The target is a bacterial DUF5615 domain-containing protein, and the sequence used here may represent a single domain of it. Its binding site is a mostly helical surface that mixes hydrophobic and charged side chains. The binder is a nanobody.

Target sequence: MRFLIDAQLPIRLARLLREFGYDTIHTRELPAQNKTPDSTINLISLQDKRIVITKDSDFVNSFLASQKPYKLLLISTGNIKNSDLEALFVANLGAMVKLLDQHSYIEVSRDSITVHC

Starting nanobody: QVQLQESGGGLVQPGGSLRLSCAASGFLIKDSIMNWVRQAPGEGREWVSSILPRDSRIYYADSVKGRFTIARDNVKNTLYLLMDSLKSDDTAVYYCARQNEGGIGVGNEDLSWGQGTQVTVSS

Predicted complex (target, then binder):
């Protein structure tokens, strides 16, 4: 299972997922870095079968309308400290991975994981 | 073979302290994601704390922040949980768990588990 983390999320989250054994890249590691367009993120996601992790609801519209990216993990925590976001992933990563094996769009808040499709 | 053996549990009054130990064999704790997980009677498993192998980043559940401290001793190959300001809600069996490849979560079968040590907080 492979991930692509959007620029609005910390690169430390990519390093965390790598520690758990998941092939993960962050948009800062791409040639255009934080200026990488959504269309490029969607292309990489589809080509490499990378689940996009993002706070940006514009990816929800693209997913529902055009089935891009490959799979979507939406973060809807609001403002959250990086350490608290990382702890949220540490606590719930197993559940997230199991759901993303069977589903293509999930949403993670501070208090719940929601399966959309 | 991976083996984990917890110790240091017991009966303590509210506000008290305990130190849990987890002796590891068959692997080096410095190279693994190590976890404390607890299970209260009649409840599911609750993640408590984790420590990462390389940069030693440490994470706590909100319910234990500021009261519990995870630590490791790489020479003794032992994981610790220092518990202060204990409450009745902390009553549980505490497990030391090694993260296998592929993730972590409460009830996740991707962990290698110890036998657990009982902590009881009672007045």
């Amino acid at each position: 299972m492979r991930f692509l983390i959007d620029a609005q999320l910390p690169i430390r989250l990519a390093r965390l997922l790598r520690e758990f054994g998941y092939d993960t890249i962050h948009t800062r590691e791409l040639p255009a870095q934080n200026k990488t367009p959504d269309s490029t993120i969607n292309l990489i996601s589809l080509q490499d079968k990378r689940i996009v992790i993002t706070k940006d609801s514009d990816f929800v519209n693209s997913f529902l309308a055009s089935q891009k990216p490959y799979k979507l993990l939406l973060i809807s925590t609001g403002n959250i400290k990086n350490s608290d976001l990382e702890a949220l992933f540490v606590a719930n990563l197993g559940a997230m991975v199991k759901l993303l094996d069977q589903h293509s769009y999930i949403e993670v808040s501070r208090d719940s994981i929601t399966v959309h499709c | 073979q991976v083996q984990l053996q917890e110790s240091g549990g017991g009966l303590v009054q509210p506000g008290g302290s305990l130190r849990l130990s987890c002796a590891a064999s068959g692997f080096l704790i410095k190279d693994s994601i190590m976890n404390w997980v607890r299970q209260a009677p009649g409840e599911g498993r609750e993640w408590v704390s984790s420590i990462l192998p390389r940069d030693s980043r440490i994470y706590y559940a909100d319910s234990v922040k500021g009261r519990f401290t995870i630590a490791r001793d790489n020479v003794k190959n032992t994981l610790y949980l220092l518990m202060d300001s204990l409450k009745s809600d902390d009553t549980a069996v505490y497990y030391c768990a090694r993260q296998n490849e592929g993730g972590i979560g409460v009830g996740n079968e991707d962990l290698s588990w110890g036998q657990g040590t009982q902590v009881t907080v009672s007045s």

Residues are numbered sequentially along each chain, not by an antibody scheme. At the start, binder I33 in CDR1 and Q99 and I104 in CDR3 gather around target F20. In CDR2, L52 and R54 meet target E19, while Y59 lies against target L16, E86, A87 and V90. The framework also takes part: W47 covers target A87, V90 and A91, and K65 forms a salt bridge with target D84.

All structures here are computed, so every effect on binding is a prediction rather than a measurement. Each candidate is made from, and compared with, the working design, the best found so far.

## Candidate 1: CDR1 and CDR3

With I33M, G103S and I104W, predicted binding is far weaker. Both original isoleucines rest against target F20, which binder G103 only grazes. Tryptophan may crowd this patch, but the variant has no reliable modeled placement, and no single swap can be blamed. The starting design stays.

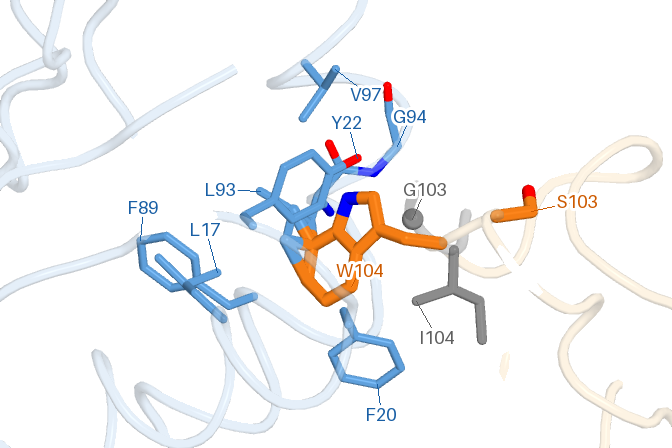
I104W and G103S near target F20, Y22, L93 and G94, with old side chains gray, new ones orange and target residues blue. The close-ups each come from a single predicted structure, whose polar contacts are dashed; the description keeps to bonds found in a majority of the models.

## Candidate 2: CDR2 and CDR3

L52P, G102Q and I104N also make predicted binding far weaker. Before the swaps, binder L52 touches target E19, the G102 backbone hydrogen-bonds to target Y22, and I104 contacts target F20 and V90. The new contacts are uncertain. Adding proline and removing glycine both restrict the backbone, which may distort the loops.

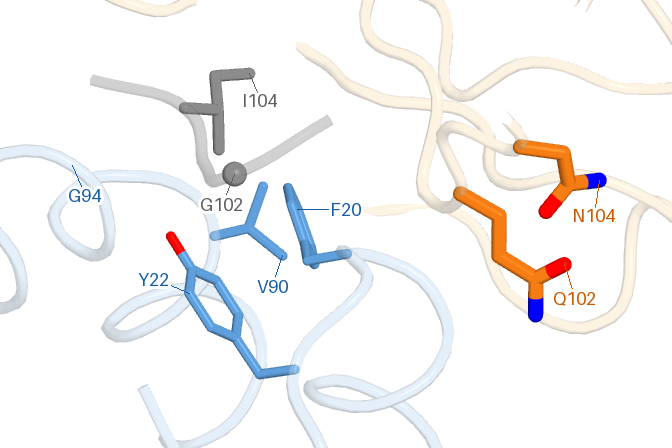
I104N and G102Q, laid onto the earlier pose, near target F20, Y22, V90 and G94.

## Candidate 3: along CDR2

Combining S50F, L52H and R57D gives much weaker predicted binding. Binder S50 originally brushes target V90, L52 meets target E19, and R57 sits near the like-charged target R12. Aspartate might relieve that repulsion, but it would also lie near the acidic target E86. With no dependable pose, the cause remains open.

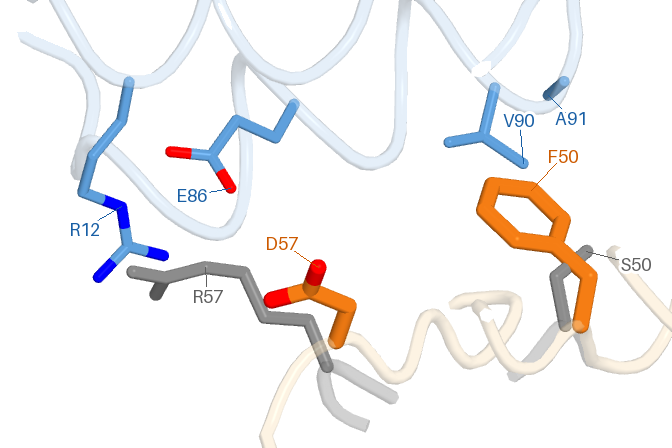
R57D and S50F, superimposed on the earlier pose, with target R12, E86, V90 and A91.

## Candidate 4: within CDR3

After E101P, I104V and G105A, predicted binding is about the same, and the working design is retained. The pose shifts, and none of the new residues touches the target consistently. Binder I104's packing and its backbone hydrogen bond to target G94 disappear at no net cost, suggesting that they are dispensable.

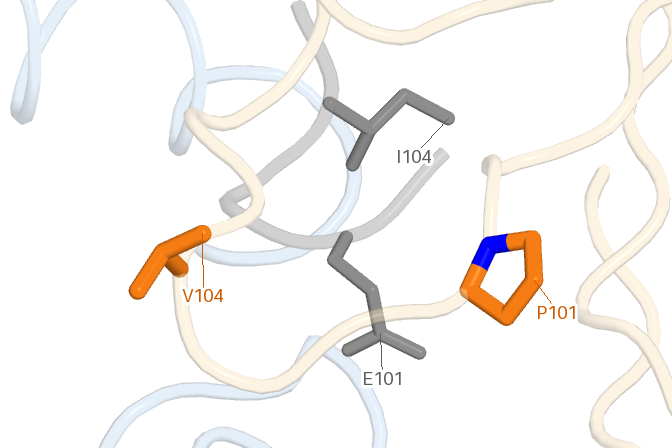
I104V and E101P, with the old binder laid onto the new pose and no target residue close enough to draw.

## Candidate 5: a shorter acid

E101D alone weakens predicted binding and is dropped. Binder E101 only skims target F20, and the aspartate variant cannot be placed with confidence. The swap keeps the charge and removes one methylene group, and so faint a contact does not explain the loss.

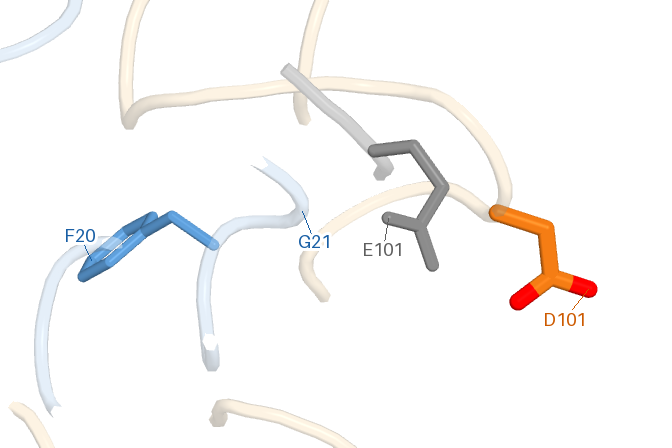
E101D, laid onto the earlier pose, beside target F20 and G21.

## Candidate 6: amide to hydrocarbon

N100I leaves predicted binding essentially unchanged and is not adopted. Neither side chain at this CDR3 position makes a lasting target contact, which may be why such a change in polarity is tolerated.

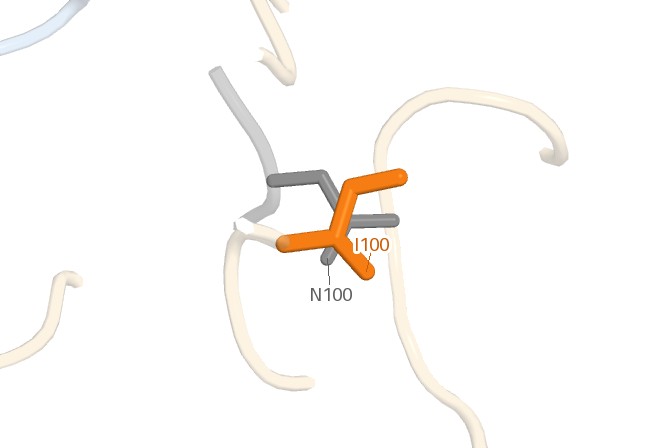
N100I, with no target residue near enough to be shown.

## Candidate 7: removing a side chain

Predicted binding is stronger with I104G, which enters the working design. Isoleucine packs against target F20 and V90, whereas glycine only brushes target F20 and Y22. Direct contacts therefore do not explain the gain. Glycine's small size and backbone freedom may let CDR3 settle more comfortably.

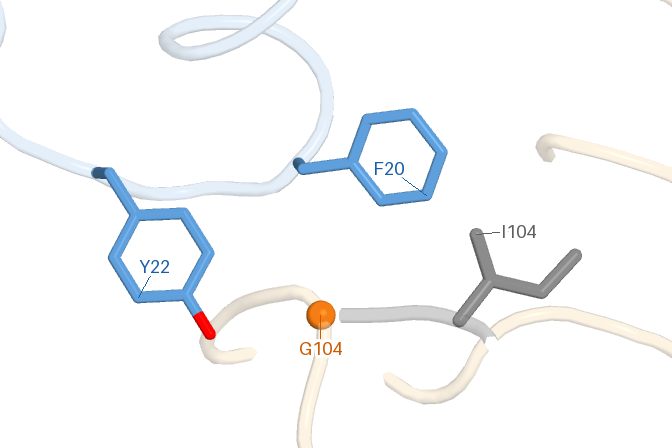
I104G near target F20 and Y22, with the old binder laid onto the new pose.

## Candidate 8: leucine and two tyrosines

R54L, R57Y and G104Y leave predicted binding far weaker. In the working design, binder R54 and R57 form salt bridges with target E19 and E86, respectively. The swaps remove both charges and return bulk to position 104. Either change could matter, but there is no trustworthy pose to distinguish them.

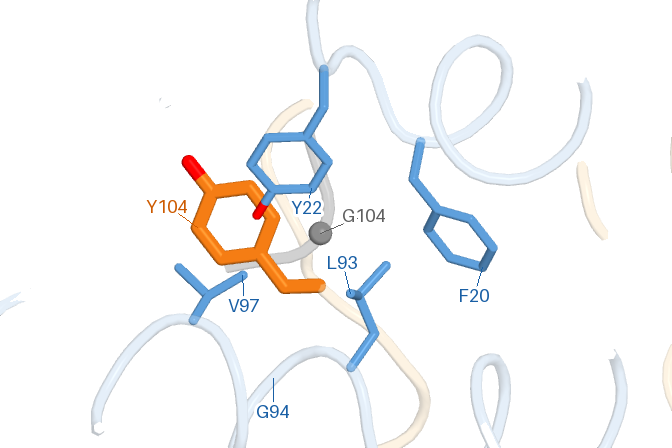
G104Y among target F20, Y22, L93, G94 and V97.

## Candidate 9: redistributing aromatic rings

Predicted binding is much weaker with R57W, Y59G and G103F. Binder Y59 hydrogen-bonds to target E86 and packs against target A87 and V90, which glycine has no side chain to do. Tryptophan cannot replace the binder's R57 salt bridge, and phenylalanine may crowd CDR3. These are inferences, since the variant's placement is unresolved.

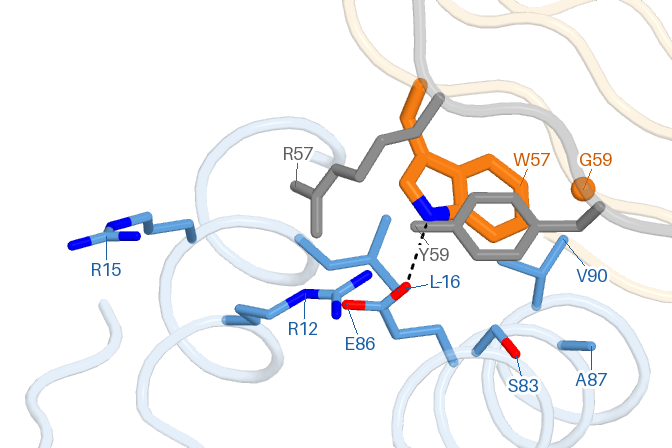
R57W and Y59G facing target R12, L16, E86, A87 and V90.

## Candidate 10: rearranging charges

The swaps I33K, R54D and G103S weaken predicted binding greatly. Binder I33 rests on target E19 and F20, R54 pairs with that same glutamate, and G103 makes only light contact. No reliable new pose emerges. Plausibly, lysine suits the aromatic patch poorly and aspartate repels target E19.

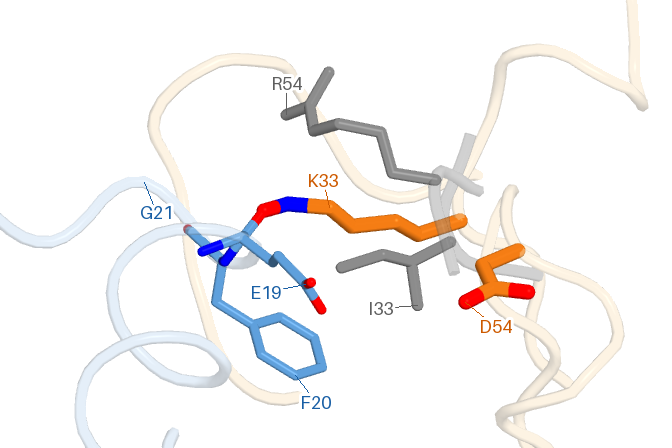
I33K and R54D next to target E19, F20 and G21.

## Candidate 11: smaller side chains

With P53A, R54G and L111T, predicted binding is weaker, so the working design still carries only I104G. Glycine removes the binder's R54 salt bridge to target E19, and neither A53 nor T111 holds a target contact. Nearby, binder I33 loses target E19, and L52 trades target L16 for F20. A looser hold around target E19 is a possible cause.

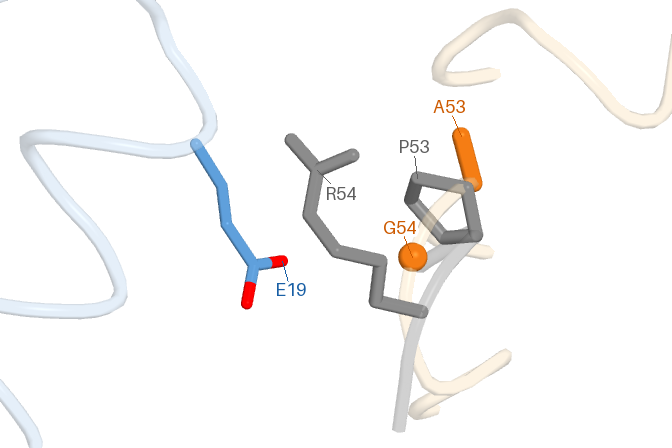
R54G and P53A beside target E19.

## Candidate 12: two threonines and a proline

L28T, Q99T and E101P strengthen predicted binding, and all are carried forward. Binder T99 keeps glutamine's packing against target F20, while positions 28 and 101 have no steady contact before or after. Binder G105 gains a backbone hydrogen bond with target V90, although the R54 salt bridge is lost. The swaps may act through the shape of CDR3.

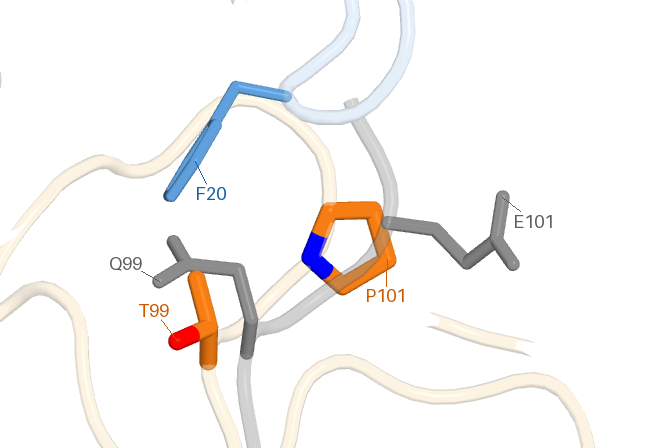
Q99T and E101P with target F20.

## Candidate 13: both ends of CDR3

Predicted binding is stronger again with N100I, G107D and N108G, which join the working design. Where binder G107 has no steady contact, D107 lies against target A91, N92 and G94 and hydrogen-bonds to the backbone of target G94 and A95. A carboxylate suits exposed backbone NH groups, and binder positions 100 and 108 remain out of contact, so D107 is a likely contributor, though it is not tested alone.

Elsewhere, binder R54 regains its salt bridge. The binder's G104 backbone now bonds to target Y22 instead of target G94, and G105 releases target V90.

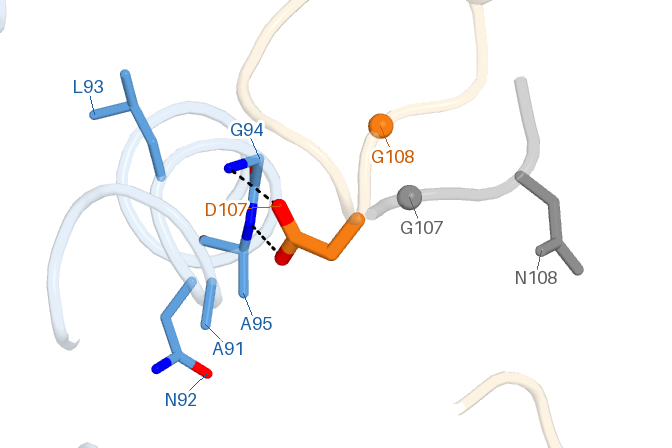
G107D and N108G near the target stretch from A91 to A95.

## Candidate 14: alanine, lysine and threonine

P53A, R57K and L111T give stronger predicted binding and are kept. Binder P53 only grazes target E19, but the backbones of A53 and R54 now hydrogen-bond to it, replacing the R54 salt bridge. Binder K57 preserves the bridge to target E86 while losing arginine's bond to the target R12 backbone. Binder D55 ends up near the like-charged target E19, D107 loses target A91, and position 111 remains out of contact.

P53A and L111T also appear in candidate 11, so their value seems to depend on the accompanying residues.

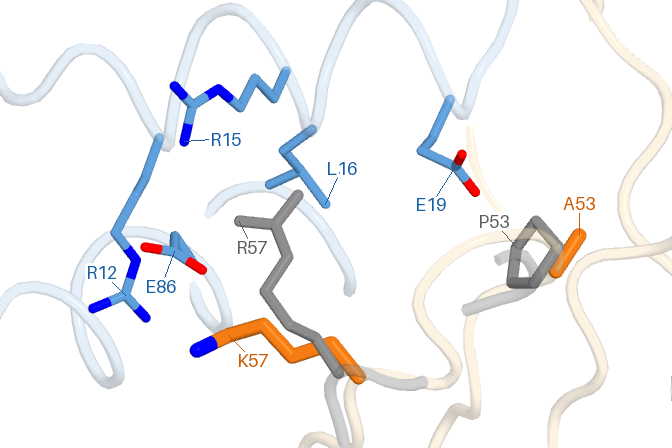
R57K and P53A with target R12, R15, L16, E19 and E86.

## Candidate 15: all three loops

Together, I33A, R54Q and D107A make predicted binding far weaker. They trim the binder side chain resting on target F20, remove a positive charge beside target E19, and delete the carboxylate bonded to target G94 and A95. The new pose is too uncertain to show which loss matters most.

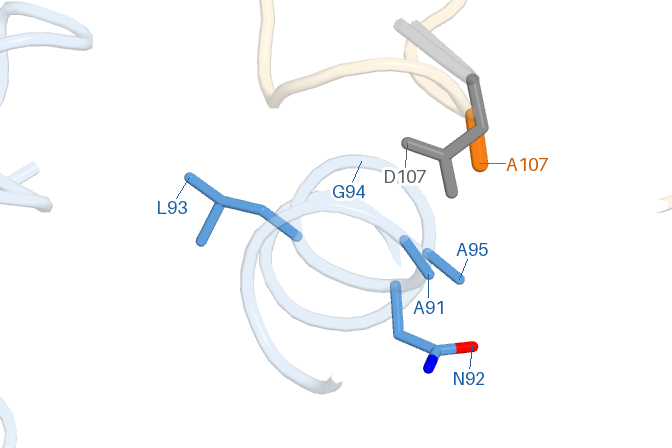
D107A alongside target A91, N92, G94 and A95.

## Candidate 16: larger aliphatic side chains

Predicted binding is much weaker after S50L, G105L and V106I, and the working design stands. Binder S50 and V106 lightly touch target V90, and G105 skims target F20, L93 and G94. Light contact need not mean spare room, so crowding is plausible, though no dependable pose confirms it.

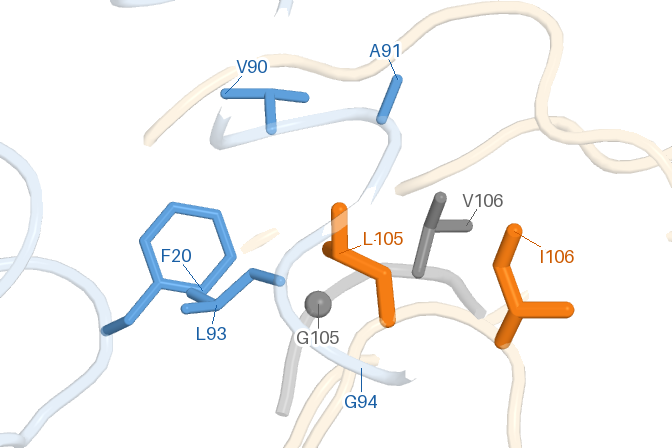
G105L and V106I near target F20, V90, A91, L93 and G94.

## What the predictions favor

The best design is candidate 14, with a confidently modeled interface and far stronger predicted binding than the start. It carries L28T, P53A, R57K, Q99T, N100I, E101P, I104G, G107D, N108G and L111T.

Final nanobody: QVQLQESGGGLVQPGGSLRLSCAASGFTIKDSIMNWVRQAPGEGREWVSSILARDSKIYYADSVKGRFTIARDNVKNTLYLLMDSLKSDDTAVYYCARTIPGGGGVDGEDTSWGQGTQVTVSS

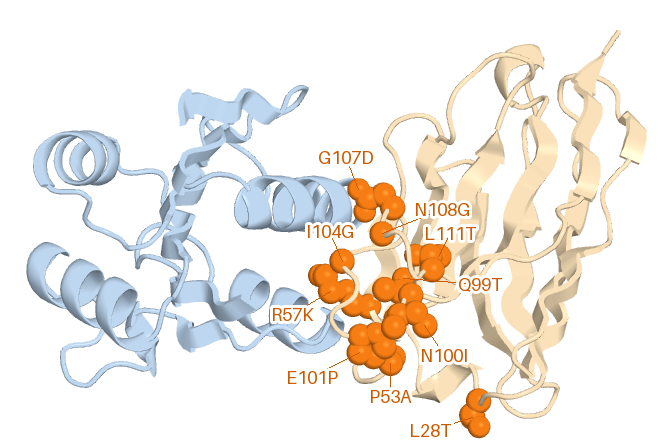
The final complex, with the target pale blue, the binder pale orange and side chains that differ from the start as orange spheres.

The predictions favor a hydrophobic center with polar edges. Aromatic binder W47 and Y59 cover target A87 and V90, while medium-sized I33, L52 and T99 surround target F20. Basic side chains at binder 54, 57 and 65 face target E19, E86 and D84, respectively. Acidic binder D107 engages the backbone of target G94 and A95, and binder E109 pairs with target K98. Glycines at binder 102 and 104 offer backbone hydrogen bonds to target Y22.

The predictions disfavor combinations that add bulk at binder 50 or 103 to 105, remove the positive charge at 54 or 57, or cut back I33, Y59 or D107. Most of these lessons rest on grouped swaps. The only gain traced to a single swap is I104G, which suggests that this part of the target is better met by flexible backbone than by a large side chain.